A cysteine, set in a loop just past the end of a helix, was the most distinctive residue of the site. The target was a putative Mu-like phage protein from bacteria, possibly a single domain of it, and the binder was a nanobody. Every structure and binding outcome described here was predicted by computation, and none came from an assay.

Target sequence: MQNKIIEEKDNKYTVIKLSDDKEIKIRHPKGRDLRFAMSGAKTDEAALTFRLASNLTCLSEAELDELEAKDCANILKEVSSFLA

Starting nanobody: QVQLVETGGGLVQPGGSLRLSCTASGFTFSDFNMRWVRQAPGKGLEWLSGINYDGDMTTYADSVKGRFTISRDNAKNTLYLQMNSLQPDDTAVYFCAAWGGYPGGEYPPGGDQEYWGQGTQVTVSS

Modelled complex:
Amino acid sequence: MQNKIIEEKDNKYTVIKLSDDKEIKIRHPKGRDLRFAMSGAKTDEAALTFRLASNLTCLSEAELDELEAKDCANILKEVSSFLA
Amino acid sequence: QVQLVETGGGLVQPGGSLRLSCTASGFTFSDFNMRWVRQAPGKGLEWLSGINYDGDMTTYADSVKGRFTISRDNAKNTLYLQMNSLQPDDTAVYFCAAWGGYPGGEYPPGGDQEYWGQGTQVTVSS
Repeated sequence: MQNKIIEEKDNKYTVIKLSDDKEIKIRHPKGRDLRFAMSGAKTDEAALTFRLASNLTCLSEAELDELEAKDCANILKEVSSFLA
Repeated sequence: QVQLVETGGGLVQPGGSLRLSCTASGFTFSDFNMRWVRQAPGKGLEWLSGINYDGDMTTYADSVKGRFTISRDNAKNTLYLQMNSLQPDDTAVYFCAAWGGYPGGEYPPGGDQEYWGQGTQVTVSS
């Protein structure tokens, strides 16, 4: 339920556990990450969120597409929470 | 002008090892996440591995996890893929690509563009 936050080399990461017990680090974004995701994305908010998640997890969009839906949703939820 | 050049491909026997290199020029290499992708004959692109801009996060496709190791040397503008326990199914053209990156750096114009290398052939022959 509660995800772990760690700091490494001046960056903060949220660590989440996927359904296959693999851990994924999600780098906490800065404004430039949002600008990057927005500058290539259409007005589709879902596409923007996927681009951001891809950059912050270092997973390709293809890898994100192949995750169990609940794992992908958890990643997207965490990424969206950085924008709230 | 942006350039990514893969080297280190070739012919290897099953069970063998190869180390691929991807040398970057024309952009600030340390600002970008990097990845390896391959395309087997008559197949689509297969994502293999990714590494973030400063090298502290790596990802691997299940098909190569435990056999391949991605790394980077930002001082040399070079990305590496160490490939061990190679099998005939690993026969493909291997590409490196740059995408995304560090928030303090420069991104490609348009934001959705990626930089790609020309690829290097790896052939695993039984």

Residues were numbered sequentially along each chain, not by an antibody scheme. In the starting model, Asn33 of the binder's CDR1 hydrogen-bonded to target Asn55, CDR2 lay against target Tyr13, and CDR3 reached target Arg32, Phe36 and the cysteine, Cys58. Each variant was compared with its parent, the best design up to that point.

The first variant combined S30D, M57Y and P103G. Binder Ser30 had no lasting contact, Met57 lay against target Tyr13, Lys25 and Thr57, and Pro103 rested on target Arg32. The variant was predicted to bind worse and was set aside. It gave no reliable pose. A rigid ring may have fitted less well than flexible methionine, or glycine may have loosened CDR3.

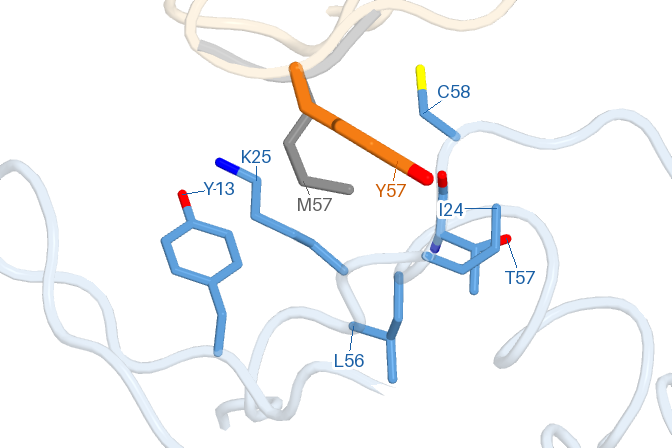
M57Y laid onto the parent's pose near target Tyr13, Lys25 and Thr57, with the old side chain gray, the new one orange and target residues blue. Here and below, any dashes link polar atoms that lie close in one sampled model; some don't hold up in repeat predictions, and the text doesn't count them.

R35K changed a CDR1 arginine that had no steady partner on the target. Predicted binding was far better, and this variant became the parent. Binder Lys35 hydrogen-bonded to target Ser60 and formed a salt bridge with Glu63. The pose shifted, and binder Met57 gained packing on target Cys58. Since the charge was unchanged, the likely advantage was shape, with lysine's compact amine fitting where arginine's broad guanidinium did not.

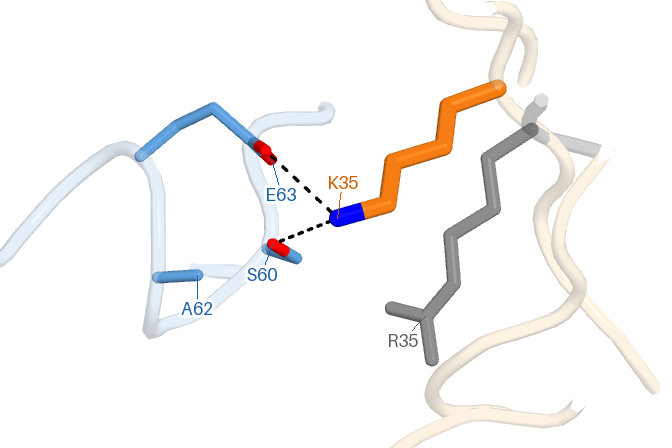
R35K beside target Ser60, Ala62 and Glu63.

D56E, Y107F and G111P came next. In the parent's pose, binder Asp56 hydrogen-bonded to target Asn11 and made a backbone hydrogen bond with Tyr13, while binder Tyr107 lay on target Ser39 and Gly111 had no regular contact. Together the changes were predicted to be helpful, and all were carried forward. Glu56 formed a salt bridge with target Lys9, Phe107 packed against target Arg35 and Phe36, and Pro111 settled on target Phe36, Gly40 and Arg51. Elsewhere, binder Lys35 and Thr59 gained packing on target Ser60 and Leu59 respectively, and the Gly101 backbone bonded to target Asn55. Proline may have stiffened CDR3 while adding nonpolar surface, but its share was not isolated.

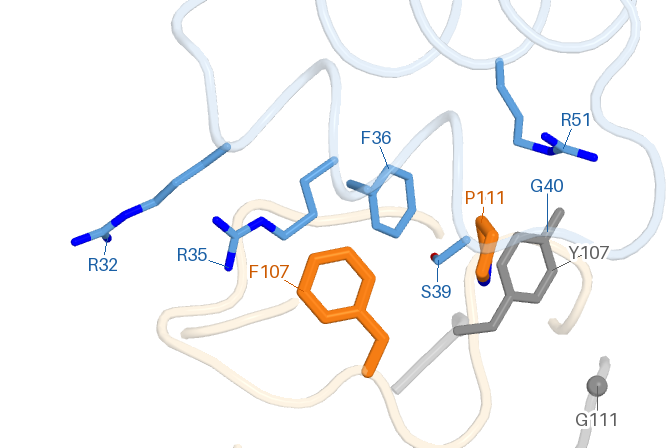
Y107F and G111P near target Arg35, Phe36, Gly40 and Arg51, with the old binder laid onto the new pose.

W99Q and D112E both fell in CDR3. Trp99 had covered target Ser54, Cys58, Leu59 and Ser60, while Asp112 paired with target Arg51 and bonded to the Ala41 backbone. The pair was predicted to be very harmful, and no dependable pose emerged. Glutamine probably could not replace the broad indole surface, and the longer glutamate may have misplaced the charge.

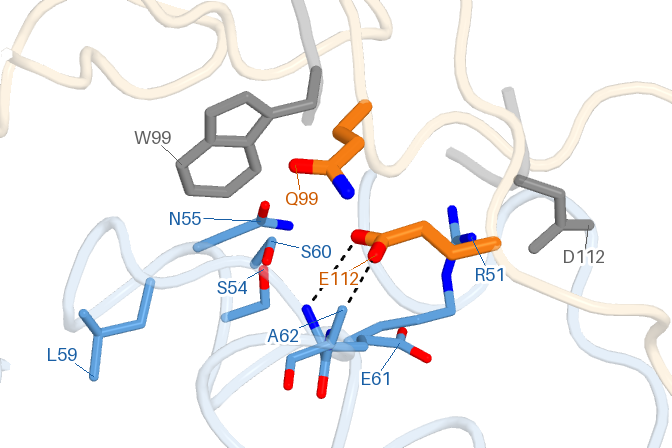
W99Q and D112E with target Arg51, Ser54, Leu59 and Ser60.

Another variant carried Y102R and F107W. Binder Tyr102 had leaned on target Arg32, and Phe107 on target Arg35 and Phe36. It was predicted to bind far worse. In a shifted pose, Arg102 lay on target Phe36 and Ser39, and Trp107 found no steady partner. The binder lost its salt bridge to target Lys9, Thr59's packing on Leu59 and Gly101's bond to Asn55. Repulsion from target Arg32, or the larger ring, may have displaced the loop.

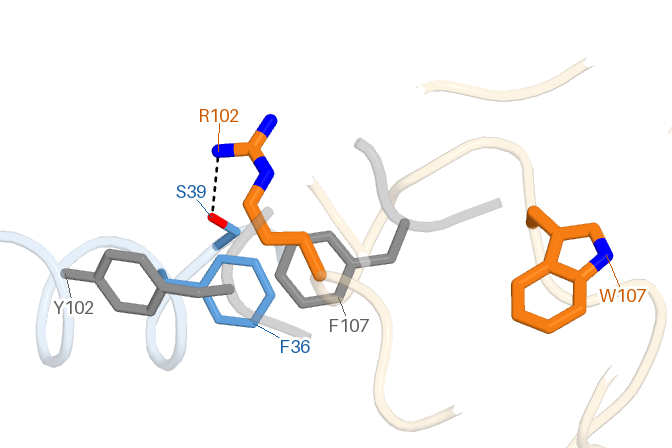
Y102R and F107W near target Phe36 and Ser39, with the old binder laid onto the new pose.

T59Y replaced a CDR2 threonine that hydrogen-bonded to the backbone of target Cys58 and nestled against Cys58 and Leu59. This change alone was predicted to be very harmful. The tyrosine packed on target Ile24 and Cys58 and bonded to the backbones of Lys25 and Thr57, and binder Tyr53 engaged target Arg27. However, binder Lys35 lost its packing on target Ser60, as did framework Trp47 on Leu59. The ring seemingly pried the binder away from the cysteine loop, a cost that its new contacts did not repay.

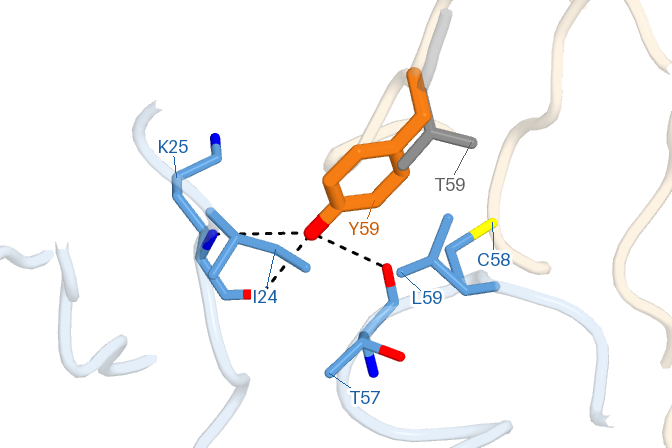
T59Y among target Ile24, Lys25, Thr57, Cys58 and Leu59.

K35N, G101V and P111E were made together. Binder Lys35 had held target Ser60 and Glu63, Gly101 had bonded to target Asn55, and Pro111 had sat on target Phe36, Gly40 and Arg51. Predicted binding fell sharply, and the variant could not be placed with confidence. Loss of the salt bridge, crowding by valine and a charge on a packing surface were all plausible causes.

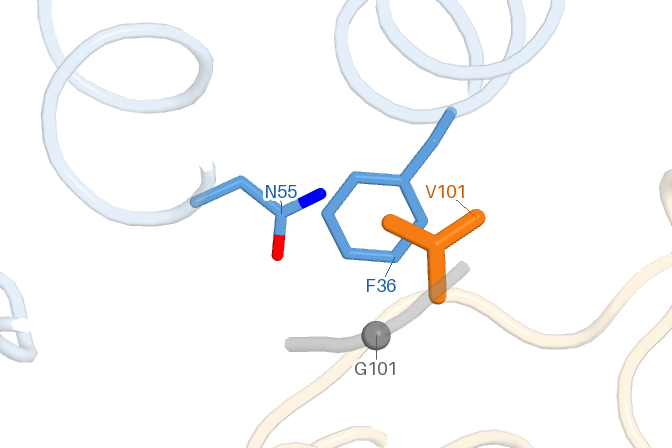
G101V laid onto the parent's pose beside target Phe36 and Asn55.

K35Q changed the same lysine, this time with N52M and E114Y. Binder Asn52 had only grazed target Cys58, and Glu114 target Ser60. This variant was also predicted to bind far worse, with no trustworthy pose. Neutral glutamine could not form a salt bridge with target Glu63, though the two bulkier replacements may have contributed too.

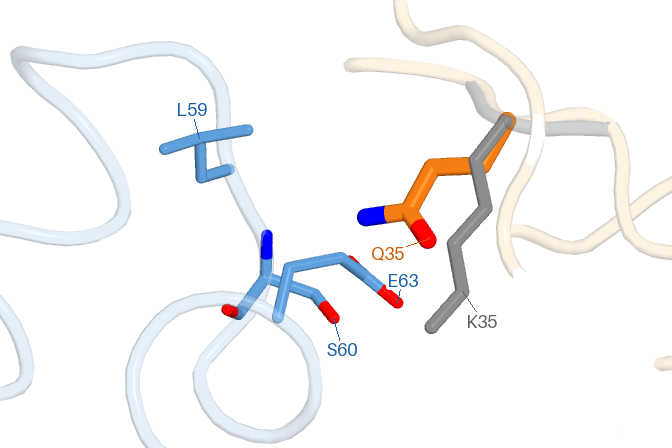
K35Q laid onto the parent's pose near target Leu59, Ser60 and Glu63.

E56D and G110D altered the binder glutamate paired with target Lys9 and a CDR3 glycine without a stable contact. The variant was predicted to bind better and became the parent. Asp56 only brushed target Asn11, Tyr13 and Lys25, and Asp110 scarcely reached target Phe36, but binder Pro109 now packed on that ring. The Lys9 salt bridge therefore appeared dispensable. The aspartates' own contacts did not explain the gain, which may have come from a better-seated CDR3.

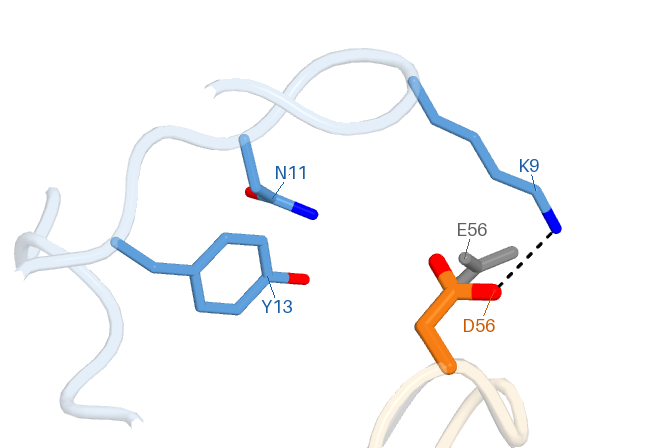
E56D with target Lys9, Asn11 and Tyr13.

K35R, D56S and M57N followed. Binder Lys35 had engaged target Ser60 and Glu63, Asp56 had made only glancing contacts, and Met57 had spanned target Tyr13, Lys25, Thr57 and Cys58. The set was predicted to be very harmful. The arginine hardly met target Ser60 and made no bridge to Glu63. Ser56 bonded to target Tyr13, and Asn57 to the Leu56 backbone, but packing on Lys25 and Thr57 disappeared. Given the earlier result for R35K alone, the returning arginine was a likely cause.

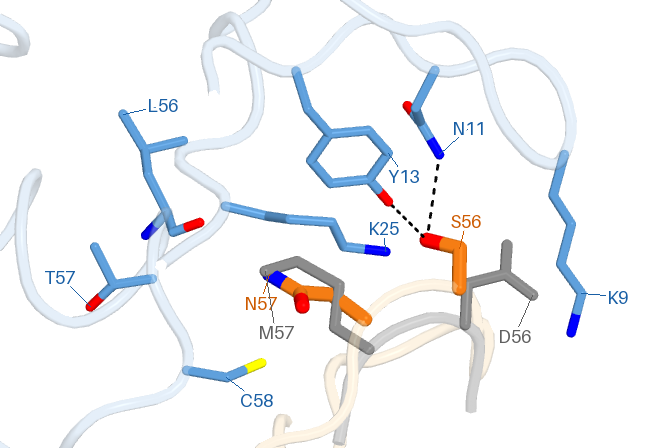
M57N and D56S near target Lys9, Tyr13, Leu56 and Cys58.

W99H put a smaller ring in place of the tryptophan lying across target Ser54, Cys58, Leu59 and Ser60. The prediction was for worse binding. His99 retained only Ser60, and binder Met57 and Thr59 both lost their packing on target Cys58. The full indole probably served both to cover the loop and to keep CDR2 seated against it.

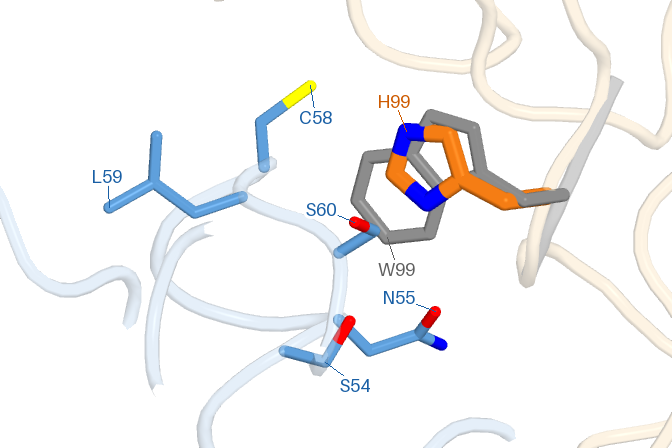
W99H beside target Ser54, Cys58, Leu59 and Ser60.

I51L was paired with Y102E. Binder Ile51 had skimmed target Cys58, and in this parent Tyr102 lay on target Arg32 and Asp33. The variant was predicted to bind much worse. Leu51 remained marginal, Glu102 formed a salt bridge with target Arg32, and binder Thr59 lost its packing on target Cys58. The charge pair may have been a poor trade for aromatic packing, or leucine may have disturbed CDR2.

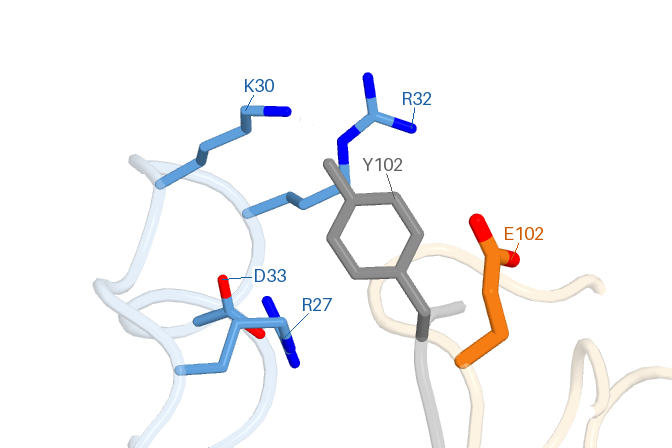
Y102E with target Arg27, Lys30, Arg32 and Asp33.

The next variant held F32Y, P103R and P111G. Binder Phe32 had no persistent contact, whereas both prolines rested on target Phe36, and Pro111 also met Ser39, Gy40 and Arg51. These changes were predicted to do substantial harm. None of the new residues kept a steady hold on the target, and binder Pro109 left target Phe36 as Tyr102 moved onto it. Removing the prolines probably cost both nonpolar surface and loop rigidity.

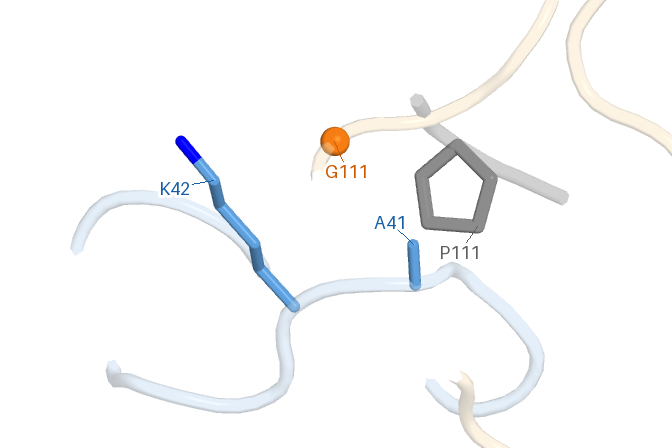
P111G near target Ala41 and Lys42, with the old binder laid onto the new pose.

G50L and N52Y enlarged two CDR2 residues that had lightly touched target Cys58. Binding was predicted to be far worse, and no convincing pose was found. Their light contact may have concealed a shortage of room, with the small side chains letting the cysteine loop approach.

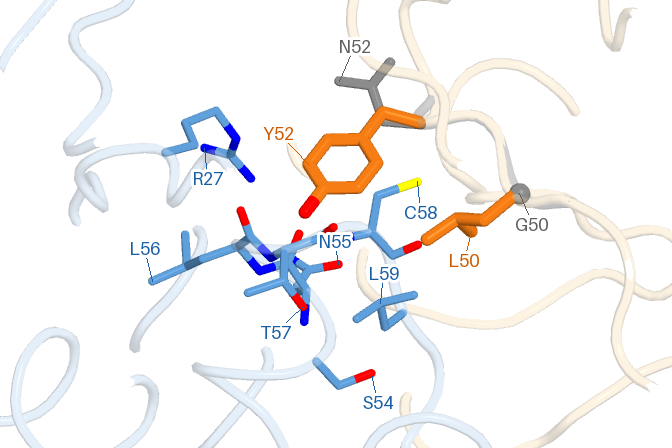
N52Y and G50L laid onto the parent's pose near target Asn55, Thr57, Cys58 and Leu59.

W99N and G100Y changed the binder tryptophan over the cysteine loop and the adjacent glycine, which had just reached target Phe36 and Asn55. The combination was predicted to be very harmful and left the pose uncertain. Shrinking position 99 probably removed packing, as it had with histidine, and an aromatic ring next door apparently did not compensate.

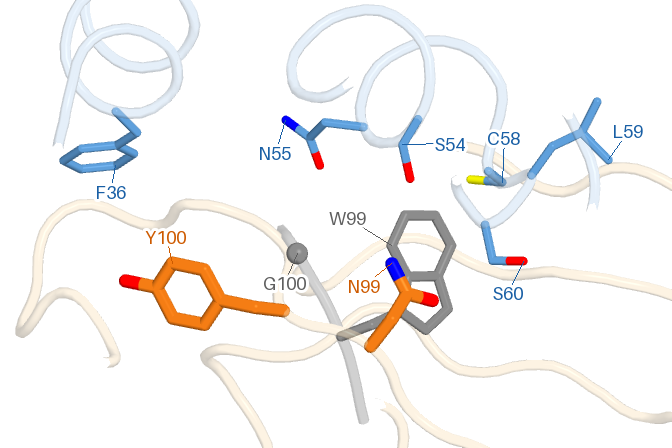
W99N and G100Y with target Phe36, Asn55, Cys58 and Ser60.

Y53D and P111I replaced a binder tyrosine in faint contact with target Arg27 and the proline on target Phe36, Ser39, Gly40 and Arg51. This variant was predicted to bind worse. Asp53 had no regular partner, while Ile111 kept the proline's contacts except Ser39. Binder Lys35 and Thr59 lost packing on the cysteine loop, and binder Asp112 came near the like charge of target Glu61. Isoleucine perhaps supplied the nonpolar surface without proline's backbone constraint, although Y53D could also have been responsible.

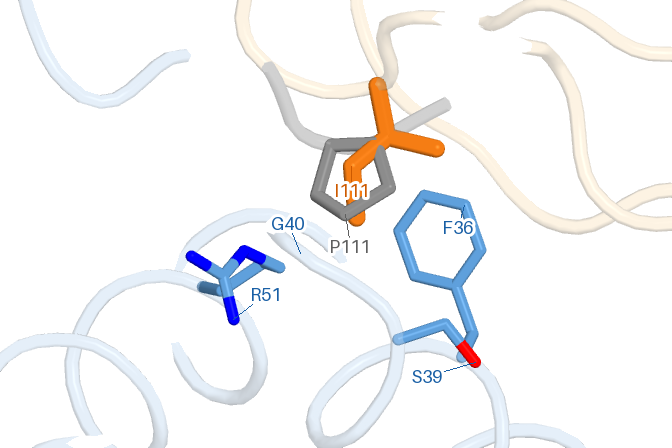
P111I against target Phe36, Ser39, Gly40 and Arg51.

G101A and P111K changed that same proline and the binder glycine whose backbone bonded to target Asn55. A large loss of binding was predicted. The pose shifted, with Ala101 on target Phe36 and Lys111 lacking any steady contact. Binder Asp54 and Asp56 gained salt bridges to target Arg32, but Thr59 let go of target Cys58 and Lys35 lost its packing on Ser60. Target Arg51 may have repelled the new lysine, or the added methyl group may have redirected CDR3.

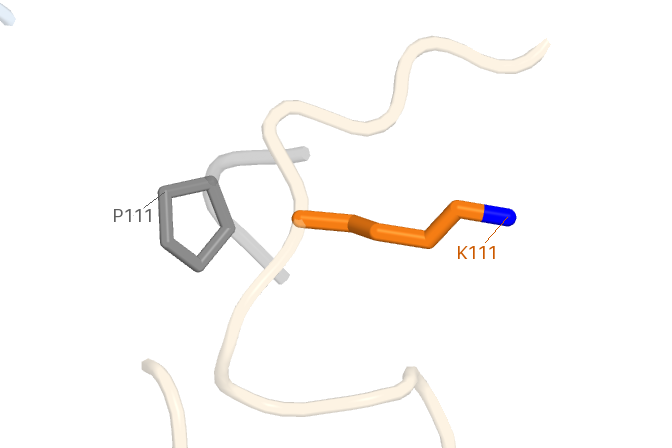
P111K with the old binder laid onto the new pose and no target residue close enough to be drawn.

The best design overall was the parent established by E56D and G110D. It differed from the start by R35K, Y107F, G110D and G111P, position 56 having returned to aspartate. It was predicted to bind far better than the start, with a confidently modelled interface.

Final nanobody: QVQLVETGGGLVQPGGSLRLSCTASGFTFSDFNMKWVRQAPGKGLEWLSGINYDGDMTTYADSVKGRFTISRDNAKNTLYLQMNSLQPDDTAVYFCAAWGGYPGGEFPPDPDQEYWGQGTQVTVSS

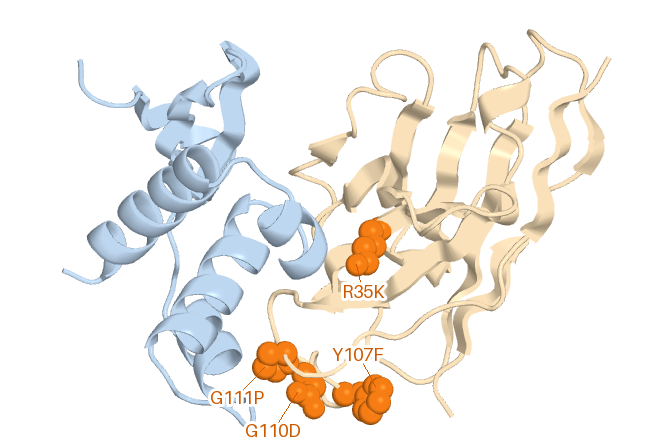
The whole final complex, with the target pale blue, the binder pale orange and the side chains that differ from the start as orange spheres.

The predictions favored a close fit around the target's Cys58, Leu59 and Ser60. Single changes gave the clearest evidence: the binder did best with lysine at 35 to reach target Ser60 and Glu63, tryptophan at 99 to cover the loop, and a small threonine at 59 to bond to its backbone. Flexible Met57 and framework Trp47 of the binder completed that packing, with small residues at 50 and 52 apparently leaving room.

Around target Phe36, where the evidence came from combined changes, the predictions favored a proline-rich CDR3, with Pro103, Pro109 and Pro111 against the ring. Alongside these were binder Tyr102 on target Arg32 and Asp33, Gly101 bonded to target Asn55, and Asp112 paired with target Arg51. They disfavored arginine or neutral amides at 35, smaller residues at 99, bulk at 50, 52 or 59, and charge at 102 or 111. New hydrogen bonds and salt bridges elsewhere did not rescue predicted binding when the hold on the cysteine loop loosened.